Editing a nanobody against copper resistance protein C

The target is copper resistance protein C from Panacagrimonas perspica, with this sequence: MHRRTSALLRLLATVALFAASLGTAWAHAALTKSSPGNREVLAKSPANIHLQFNEKVEAKFSTVSIEDAKGQKLALPAPTASPDDAYGLDVAVPAILADGRYTVKYRVLSQDGHVIERSFAFTLKTATSESAAPTTP

The starting nanobody, numbered sequentially along the chain, is: QVQLVESGGGLVQAGDSLRLSCAASGRTVIILVMGWFRQAPGKERERVASIVWSSGSTDYADSVKGRFTISRDNAKRTLYLQMNTLKPEDTAVYYCAARDSSSNIYWGQGTQVTVSS

In silico complex, binder last:
Amino acid sequence: MHRRTSALLRLLATVALFAASLGTAWAHAALTKSSPGNREVLAKSPANIHLQFNEKVEAKFSTVSIEDAKGQKLALPAPTASPDDAYGLDVAVPAILADGRYTVKYRVLSQDGHVIERSFAFTLKTATSESAAPTTP
Amino acid sequence: QVQLVESGGGLVQAGDSLRLSCAASGRTVIILVMGWFRQAPGKERERVASIVWSSGSTDYADSVKGRFTISRDNAKRTLYLQMNTLKPEDTAVYYCAARDSSSNIYWGQGTQVTVSS
């Protein structure tokens, strides 16, 4: 009788300690969304890259770059904090990109002092038709 | 290798002032941004203030605006934080941080500031 109760209490205590350890790991910054998304296939060249995090980020301490399929780095302006959103970074993409695979690399400082260095990729595959890729003003 | 060393922390009374210093030493790198962060016991580290090295443009957390002033001395490669009208909630370890032109981020070891009421 008391052995089953003791085993349950020890199991519950073990799970609680493990859960507490996992809880502390949840405090660091991580990318939660992006535009373009990871592995996304775009039909239109992006004008902006948006990175959304689960913690506030320091744009001035952060960098974002894009490389083409040959590993050549595109010239991009510095990231800026998203308007009215301390969790977001934006990077303007002033040039129209050629079709192909692109790797977005970011090194982001969160306000709690952690550095996140990660990458993801997207593919640009524009459709060709008589109504063609938009030449918008 | 770049090292950042903080100094100037200590125990003070509420309402007092302290001045923190952060000296950069070691390999010569181009510093673009520096700042102060703090961490109270049991809390996450938070930004206090930052300065763009070349322009002197500054930014502050709301909780310290009007009381703290960040500044730098380029010749001494030293960052300062003047902390006026200190409150018990300013009690923390204060860390200096820097970002260089190669996107490397450096941290100091921290200096303790304790404000008693």
């Amino acid at each position: 009788m008391h052995r089953r109760t003791s085993a349950l209490l020890r199991l519950l205590a073990t799970v609680a300690l493990f859960a507490a350890s996992l809880g502390t790991a949840w405090a660091h910054a991580a990318l939660t969304k992006s535009s373009p998304g990871n592995r996304e296939v775009l039909a239109k060249s992006p004008a902006n890259i948006h990175l959304q995090f689960n913690e506030k980020v320091e744009a001035k301490f952060s960098t974002v770059s894009i490389e083409d399929a040959k590993g050549q780095k595109l010239a991009l302006p510095a990231p800026t904090a998203s308007p009215d959103d301390a969790y977001g970074l934006d990077v303007a993409v002033p040039a129209i990109l050629a079709d192909g695979r692109y790797t977005v690399k970011y090194r982001v400082l969160s306000q709690d002092g952690h550095v996140i260095e990660r990458s993801f990729a997207f593919t640009l595959k524009t459709a060709t038709s008589e109504s063609a890729a938009p030449t918008t003003p | 290798q770049v090292q950042l060393v903080e100094s100037g922390g200590g125990l003070v009374q509420a309402g007092d002032s302290l001045r923190l210093s952060c000296a950069a030493s070691g390999r010569t790198v181009i510093i673009l941004v520096m700042g102060w962060f703090r961490q109270a016991p049991g809390k996450e580290r938070e930004r206090v203030a930052s300065i763009v090295w070349s322009s002197g443009s500054t930014d502050y957390a709301d909780s310290v605006k009007g009381r703290f002033t960040i500044s730098r001395d380029n010749a001494k490669r030293t960052l300062y934080l003047q902390m006026n009208t200190l409150k018990p909630e300013d009690t923390a370890v204060y860390y200096c941080a820097a970002r260089d032109s190669s996107s490397n981020i450096y941290w100091g070891q921290g200096t303790q500031v304790t404000v008693s009421s």

Both the complexes and the verdicts on binding below are computed from models of target and binder together; none of them has been measured.

The first mutant carries V33H/S50A/R99F, and it ranks far worse than the incumbent, the name used here for the best design so far, which at this point is the starting nanobody. In the incumbent, Val33 in the first binding loop (CDR1) packs against the target's Lys60 and Phe61, Ser50 in CDR2 grazes the same pair, and Arg99 in CDR3 packs on Phe61 while its side chain hydrogen-bonds to the backbone of Lys60. The mutant's placement on the target is not trustworthy, so its new contacts cannot be read. Phe99 has no group to replace arginine's hydrogen bond, which may contribute, but three edits came together and none can be blamed alone. The incumbent stays.

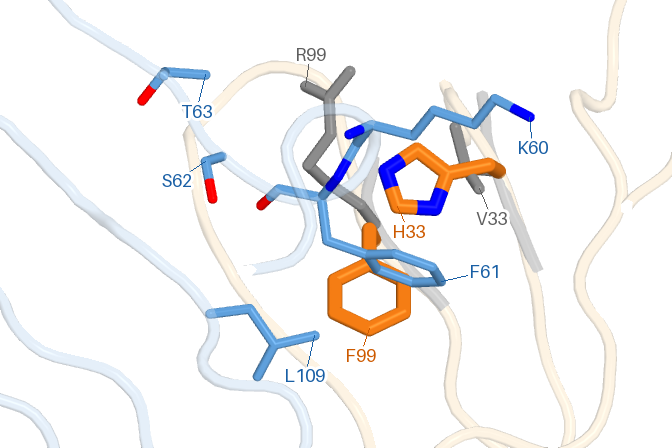
Close-up of V33H and R99F, the mutant laid onto the earlier design's pose, with the old side chains in gray, the new ones in orange and the target's Lys60, Phe61, Ser62, Thr63 and Leu109 in blue. These views use one predicted model apiece and draw its polar contacts as dashes; the text follows the consensus of the predictions, so the two can differ.

Next comes a single edit, G35F, strongly disfavored by the calculation. Gly35 sits in CDR1 and, having no side chain, only brushes the target's Phe61. The model finds no reliable placement for the mutant. A likely reason is size: a large aromatic ring needs room that this pose may not have. The incumbent is unchanged.

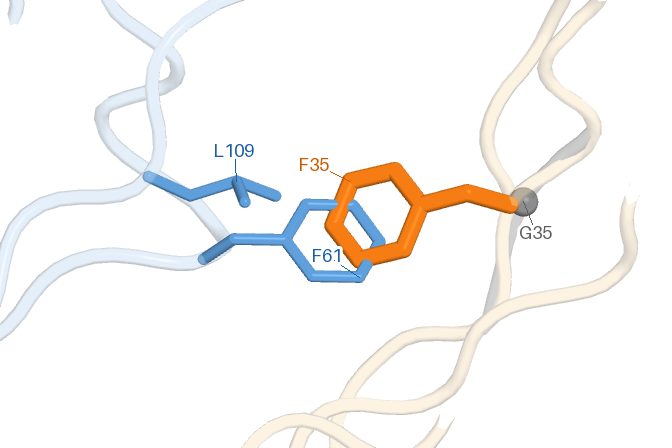
Close-up of G35F, the mutant laid onto the earlier design's pose, near the target's Phe61 and Leu109.

With D59Y/A98S/S103Y, the modelled interaction gets weaker. Asp59 in CDR2 lightly touches the target's Lys60, and Ala98 in CDR3 lightly touches Phe61. Ser103, also in CDR3, does more: it packs on Thr63, and its backbone hydrogen-bonds to Arg107. None of these contacts can be traced in the mutant, whose pose is uncertain. Tyrosine is far bulkier than serine, so crowding at 103 is a plausible cause, though the other two edits may share it. The starting design remains the incumbent.

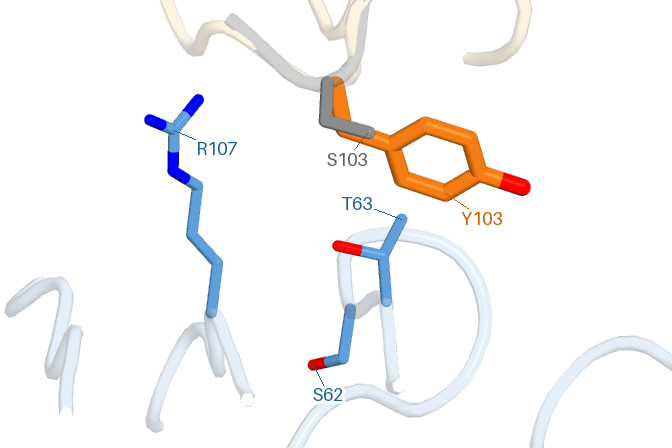
Close-up of S103Y, the mutant laid onto the earlier design's pose, near the target's Ser62, Thr63 and Arg107.

S50A on its own ranks worse. This time the pose can be read, and it offers no explanation: Ala50 touches the target's Lys60 and Phe61 as lightly as Ser50 did. The edit removes one small hydroxyl group, and the contacts do not show why that should matter. It is not carried forward.

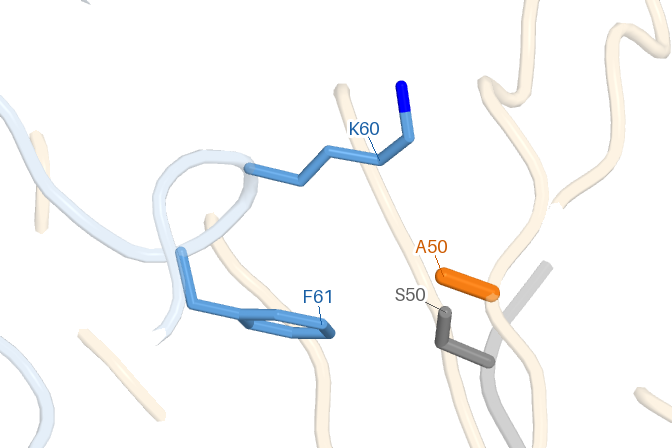
Close-up of S50A beside the target's Lys60 and Phe61.

The mutant R99S/S102G/N104T, with all its edits in CDR3, is also disfavored by the calculation. Before the change, Arg99 holds Phe61 and the backbone of Lys60, Ser102 skims Arg107, and Asn104 hydrogen-bonds to Arg107. Afterwards the modelled pose is too unsure to show what survives. Serine is much shorter than arginine and probably cannot cover the same ground at 99, but the trial does not separate that loss from the other two edits. The incumbent holds.

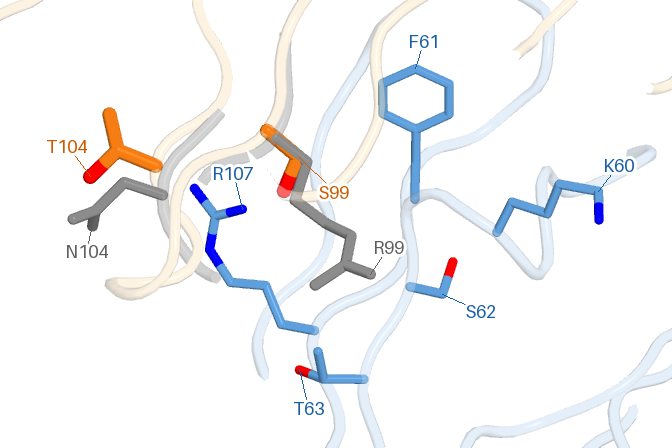
Close-up of R99S and N104T, with the target's Lys60, Phe61, Ser62, Thr63 and Arg107.

I105L, a single edit, ranks far worse. Ile105 in CDR3 packs on the target's Leu109 and Val115, a greasy patch on its strands. Leucine is just as greasy and has the same number of atoms, yet the model no longer places the binder with confidence. Since only the branching of the side chain differs, shape is the likeliest issue. Ile105 is retained.

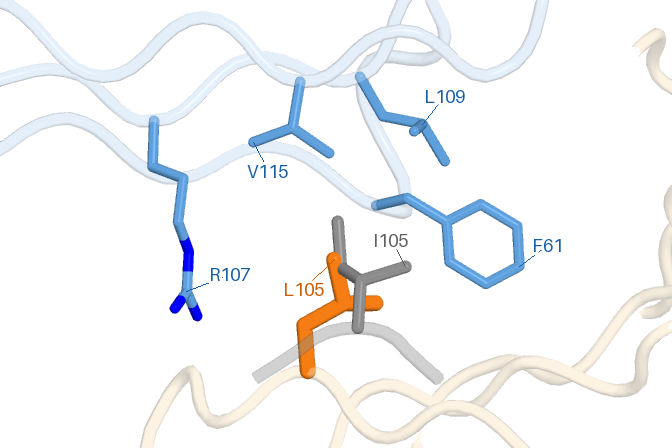
Close-up of I105L, with the target's Phe61, Arg107, Leu109 and Val115.

S102Y leaves the ranking about where it was. Ser102 merely skims the target's Arg107, and Tyr102 makes no lasting contact with the target at all. Little is given up and little is gained, which fits a position at the margin of the interface. With no improvement to keep, the incumbent is again the starting design.

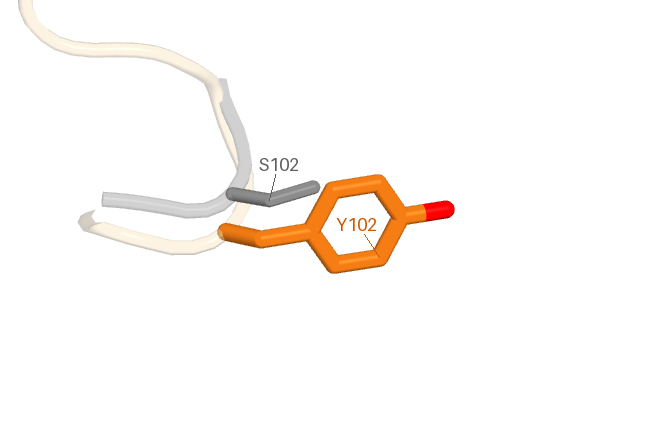
Close-up of S102Y, where no target residue is close enough to be drawn.

For V33I/S103D/I105V, the modelled interaction becomes much weaker. Val33 had packed on Lys60 and Phe61, Ser103 on Thr63, and Ile105 on Leu109 and Val115; the mutant has no dependable pose in which to look for them. The edits at 33 and 105 each swap one greasy side chain for another, differing by a single methylene group, so a loss of greasy character is an unlikely cause. Asp103 brings a negative charge near the target's Arg107, which looks attractive on paper but does not rescue the combination. Nothing is carried forward.

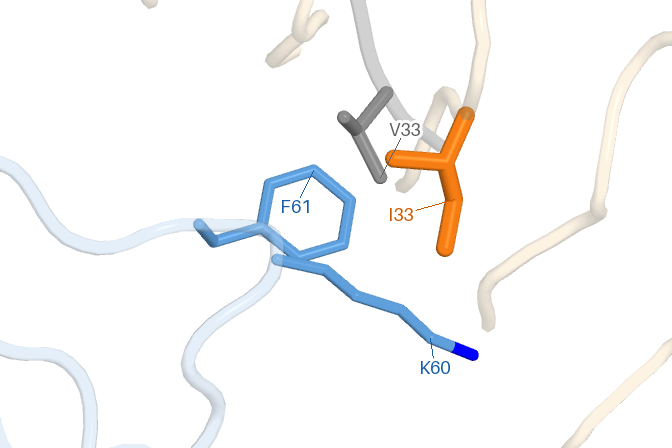
Close-up of V33I beside the target's Lys60 and Phe61.

G35V/D59H/A98G is another mutant that ranks far worse. Gly35 and Ala98 both lightly touch the target's Phe61, and Asp59 lightly touches Lys60. Their replacements cannot be placed reliably. Histidine gives up the negative charge that suits a lysine neighbor, and valine adds bulk at 35; either could hurt, and the trial cannot say which does. The incumbent stands.

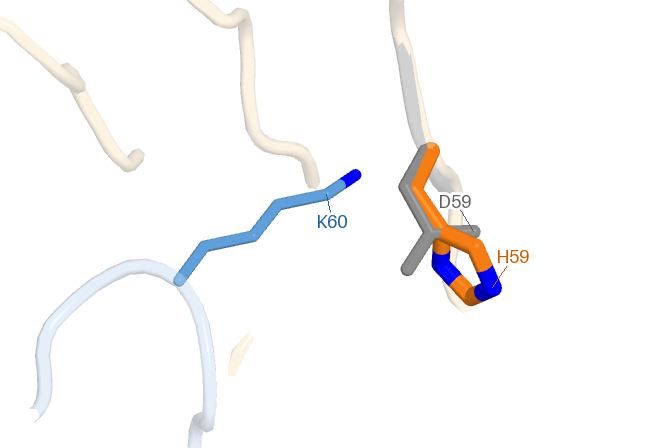
Close-up of D59H, the mutant laid onto the earlier design's pose, near the target's Lys60.

The calculation strongly disfavors S102A/S103D/I105A. Ser102 contributes little to begin with, while Ser103 and Ile105 are both well engaged, the latter with the target's Leu109 and Val115. No secure pose emerges for the mutant. Alanine is much smaller than isoleucine and would cover less of that greasy patch, a reasonable suspicion but not an isolated one. The starting design is still the one to beat.

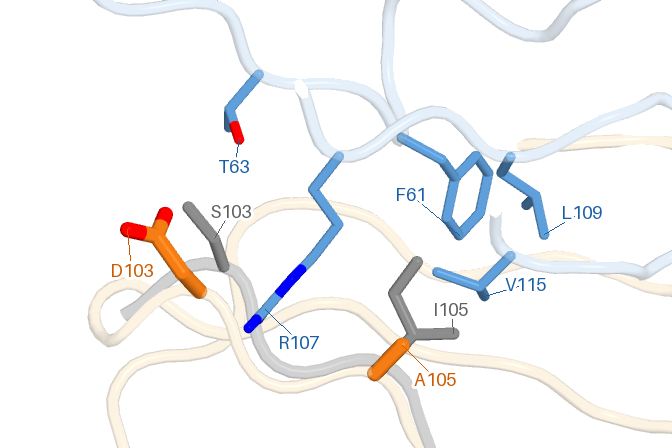
Close-up of S103D and I105A, the mutant laid onto the earlier design's pose, near the target's Phe61, Thr63, Arg107, Leu109 and Val115.

V33F/M34Q/N104Y ranks far worse too. In the incumbent, Val33 packs on Lys60 and Phe61, its neighbor Met34 just reaches Phe61, and Asn104 hydrogen-bonds to Arg107. The mutant's contacts are unreadable because its pose is not settled. Glutamine is more polar than methionine and so a poorer match for an aromatic neighbor, but all three edits remain suspects. The incumbent does not change.

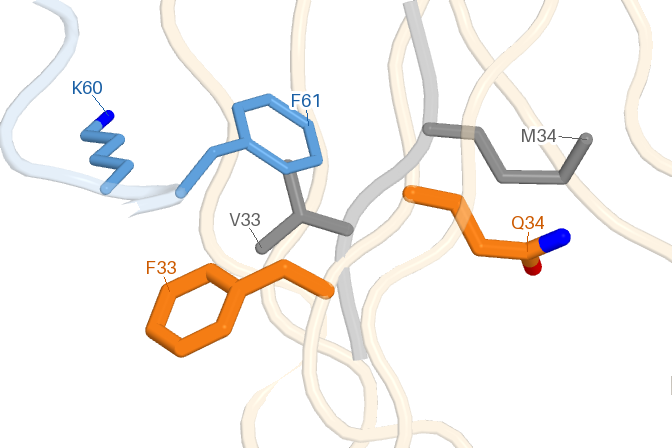
Close-up of V33F and M34Q beside the target's Lys60 and Phe61.

L32E/S50A/S103A is favored by the calculation and becomes the new incumbent, so all three edits are carried forward. Glu32, in CDR1, has no steady contact with the target, as Leu32 had none, and Ala50 still only grazes Lys60 and Phe61. Ala103 keeps its packing on Thr63 and its backbone hydrogen bond to Arg107, and now packs on Arg107 as well. That bond never depended on serine's hydroxyl, which may be why alanine is tolerated. Elsewhere, Asp59 now packs on Lys60 and Ile105 on Phe61. S50A alone ranked worse earlier, so its presence here shows only that the combination works in the model.

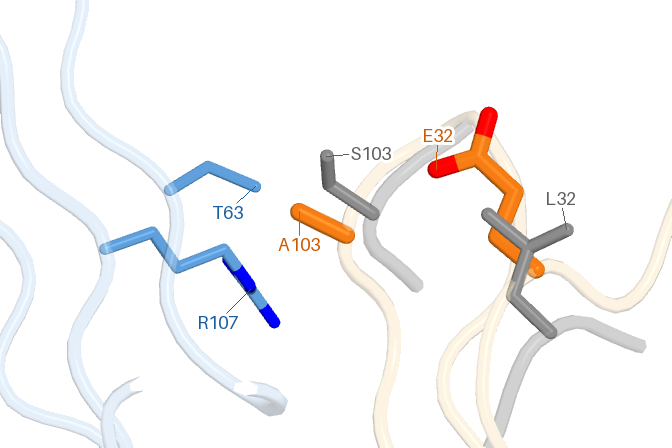
Close-up of L32E and S103A, with the target's Thr63 and Arg107.

G35F returns, now on the new incumbent, and again ranks far worse. Gly35 still only brushes Phe61, and the phenylalanine version still has no believable pose. The earlier inference about lack of room applies equally here. Gly35 stays for now.

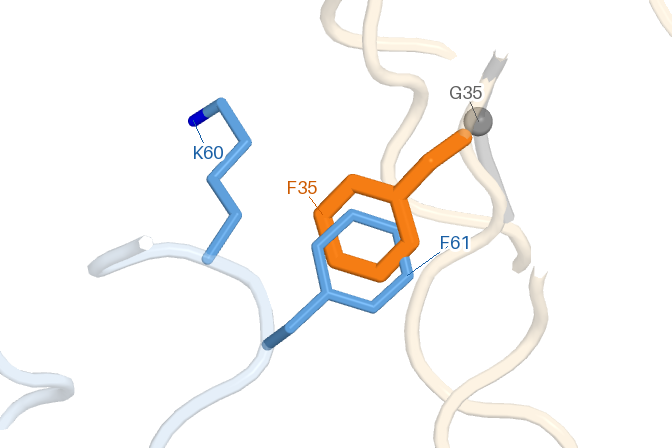
Close-up of G35F, the mutant laid onto the earlier design's pose, near the target's Lys60 and Phe61.

I30T/G35F/R99L ranks better and takes over as the incumbent, carrying its three edits forward. The whole modelled pose shifts. Phe35 now packs on the target's Phe61 and Leu109, greasy against greasy. Arg99 had packed on Phe61 and Thr63 and bonded to the backbone of Lys60; Leu99 only grazes Arg107 and Val115. Position 30 has no steady contact before or after. The shift also lets Glu32 form a salt bridge with Arg107, while Phe37 in the framework trades Glu58 and Phe61 for Asp112 and Gly113, and Arg47 no longer packs on Glu58. Swapping arginine for the smaller leucine may help make room for Phe35, but no mutant tests that separately.

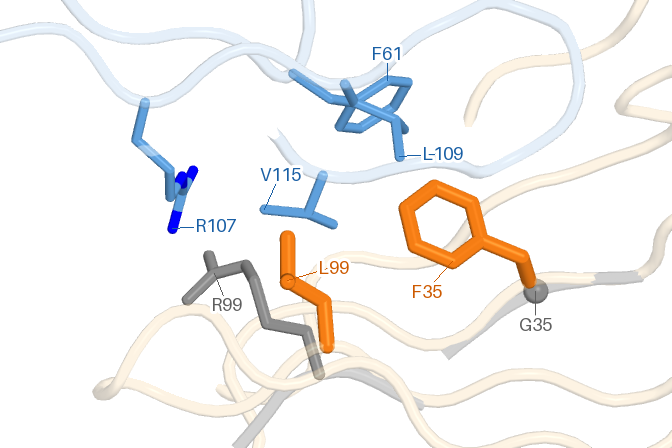
Close-up of G35F and R99L, the old binder laid onto the new pose, with the target's Phe61, Arg107, Leu109 and Val115.

F35Y/D59I/I105L makes the modelled interaction much weaker. In the incumbent, Phe35 packs on Phe61 and Leu109, Asp59 packs on Lys60 and Phe61 and forms a salt bridge with Lys60, and Ile105 packs on Val115. The mutant gives no firm pose. Isoleucine has no charge to pair with Lys60, one probable loss among three edits. All are dropped.

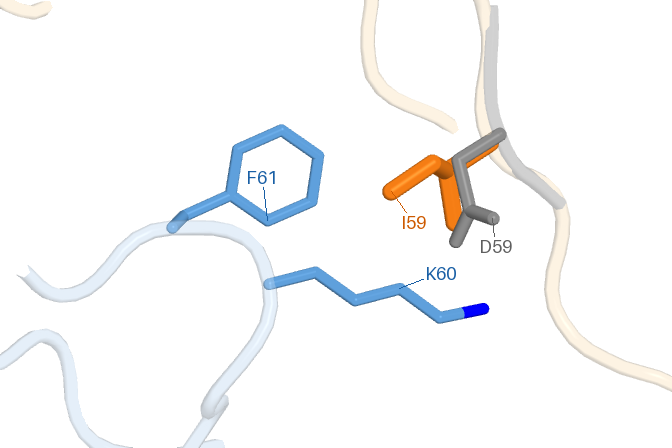
Close-up of D59I, the mutant laid onto the earlier design's pose, near the target's Lys60 and Phe61.

S101Y, a single edit in CDR3, ranks better and is carried forward. Neither Ser101 nor Tyr101 has a steady contact with the target. The one recorded gain is nearby, where Leu99 now packs on Val115. Whether the tyrosine brings this about, the contacts do not show.

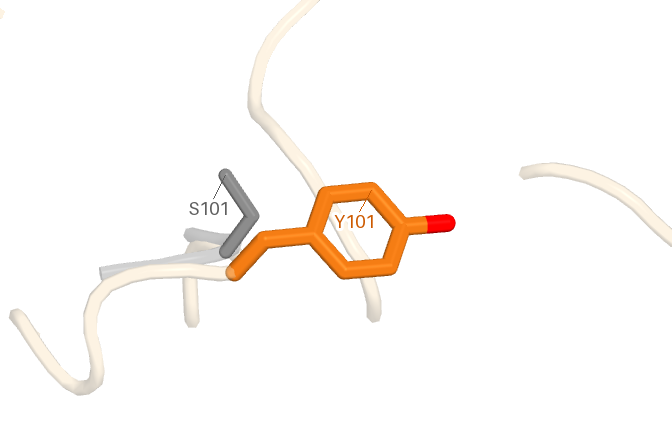
Close-up of S101Y, where no target residue is close enough to be drawn.

This last mutant is the best overall, ranked far better than the starting design. It carries I30T/L32E/G35F/S50A/R99L/S101Y/S103A: QVQLVESGGGLVQAGDSLRLSCAASGRTVTIEVMFWFRQAPGKERERVAAIVWSSGSTDYADSVKGRFTISRDNAKRTLYLQMNTLKPEDTAVYYCAALDYSANIYWGQGTQVTVSS

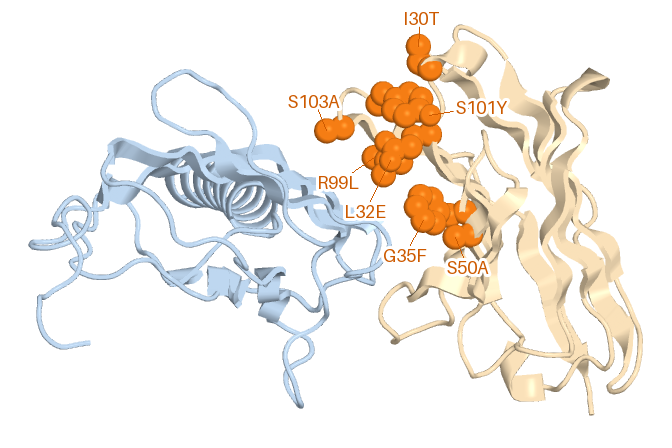
The whole final complex, target in pale blue and binder in pale orange, with the side chains that differ from the start as orange spheres.

Taken together, the predictions favor a binder that meets this target with greasy side chains at its center and well-matched charges around them. The target's Phe61, Leu109 and Val115 want greasy partners, supplied by Val33, Phe35, Leu99 and Ile105. Position 105 is the most exacting: leucine alone fails, and valine and alanine appear only in failing combinations. Val33 is best left alone, since histidine, isoleucine and phenylalanine all sit in mutants that rank far worse, though none was tested singly. Phe35 pays off only alongside I30T and R99L in the shifted pose; by itself it fails twice.

Charge matters at the edges. Glu32 pairs with Arg107, Asp59 with Lys60 and Arg47 with Glu58, while Arg45 hydrogen-bonds to the backbone of Asp112. The predictions favor keeping Asp59, as tyrosine, histidine and isoleucine there all belong to losing groups. Position 103, close to Arg107, seems to want something small: alanine is accepted, whereas tyrosine and aspartate occur only in losing company. Phe37 and Trp107, never edited, pack against Gly113 and are sensible to keep.

What to avoid, then, is added bulk at 35 or 103 without a pose that accommodates it, and any casual change at 105. Two doubts remain: S50A loses alone yet sits in the best design, and S101Y helps without touching the target.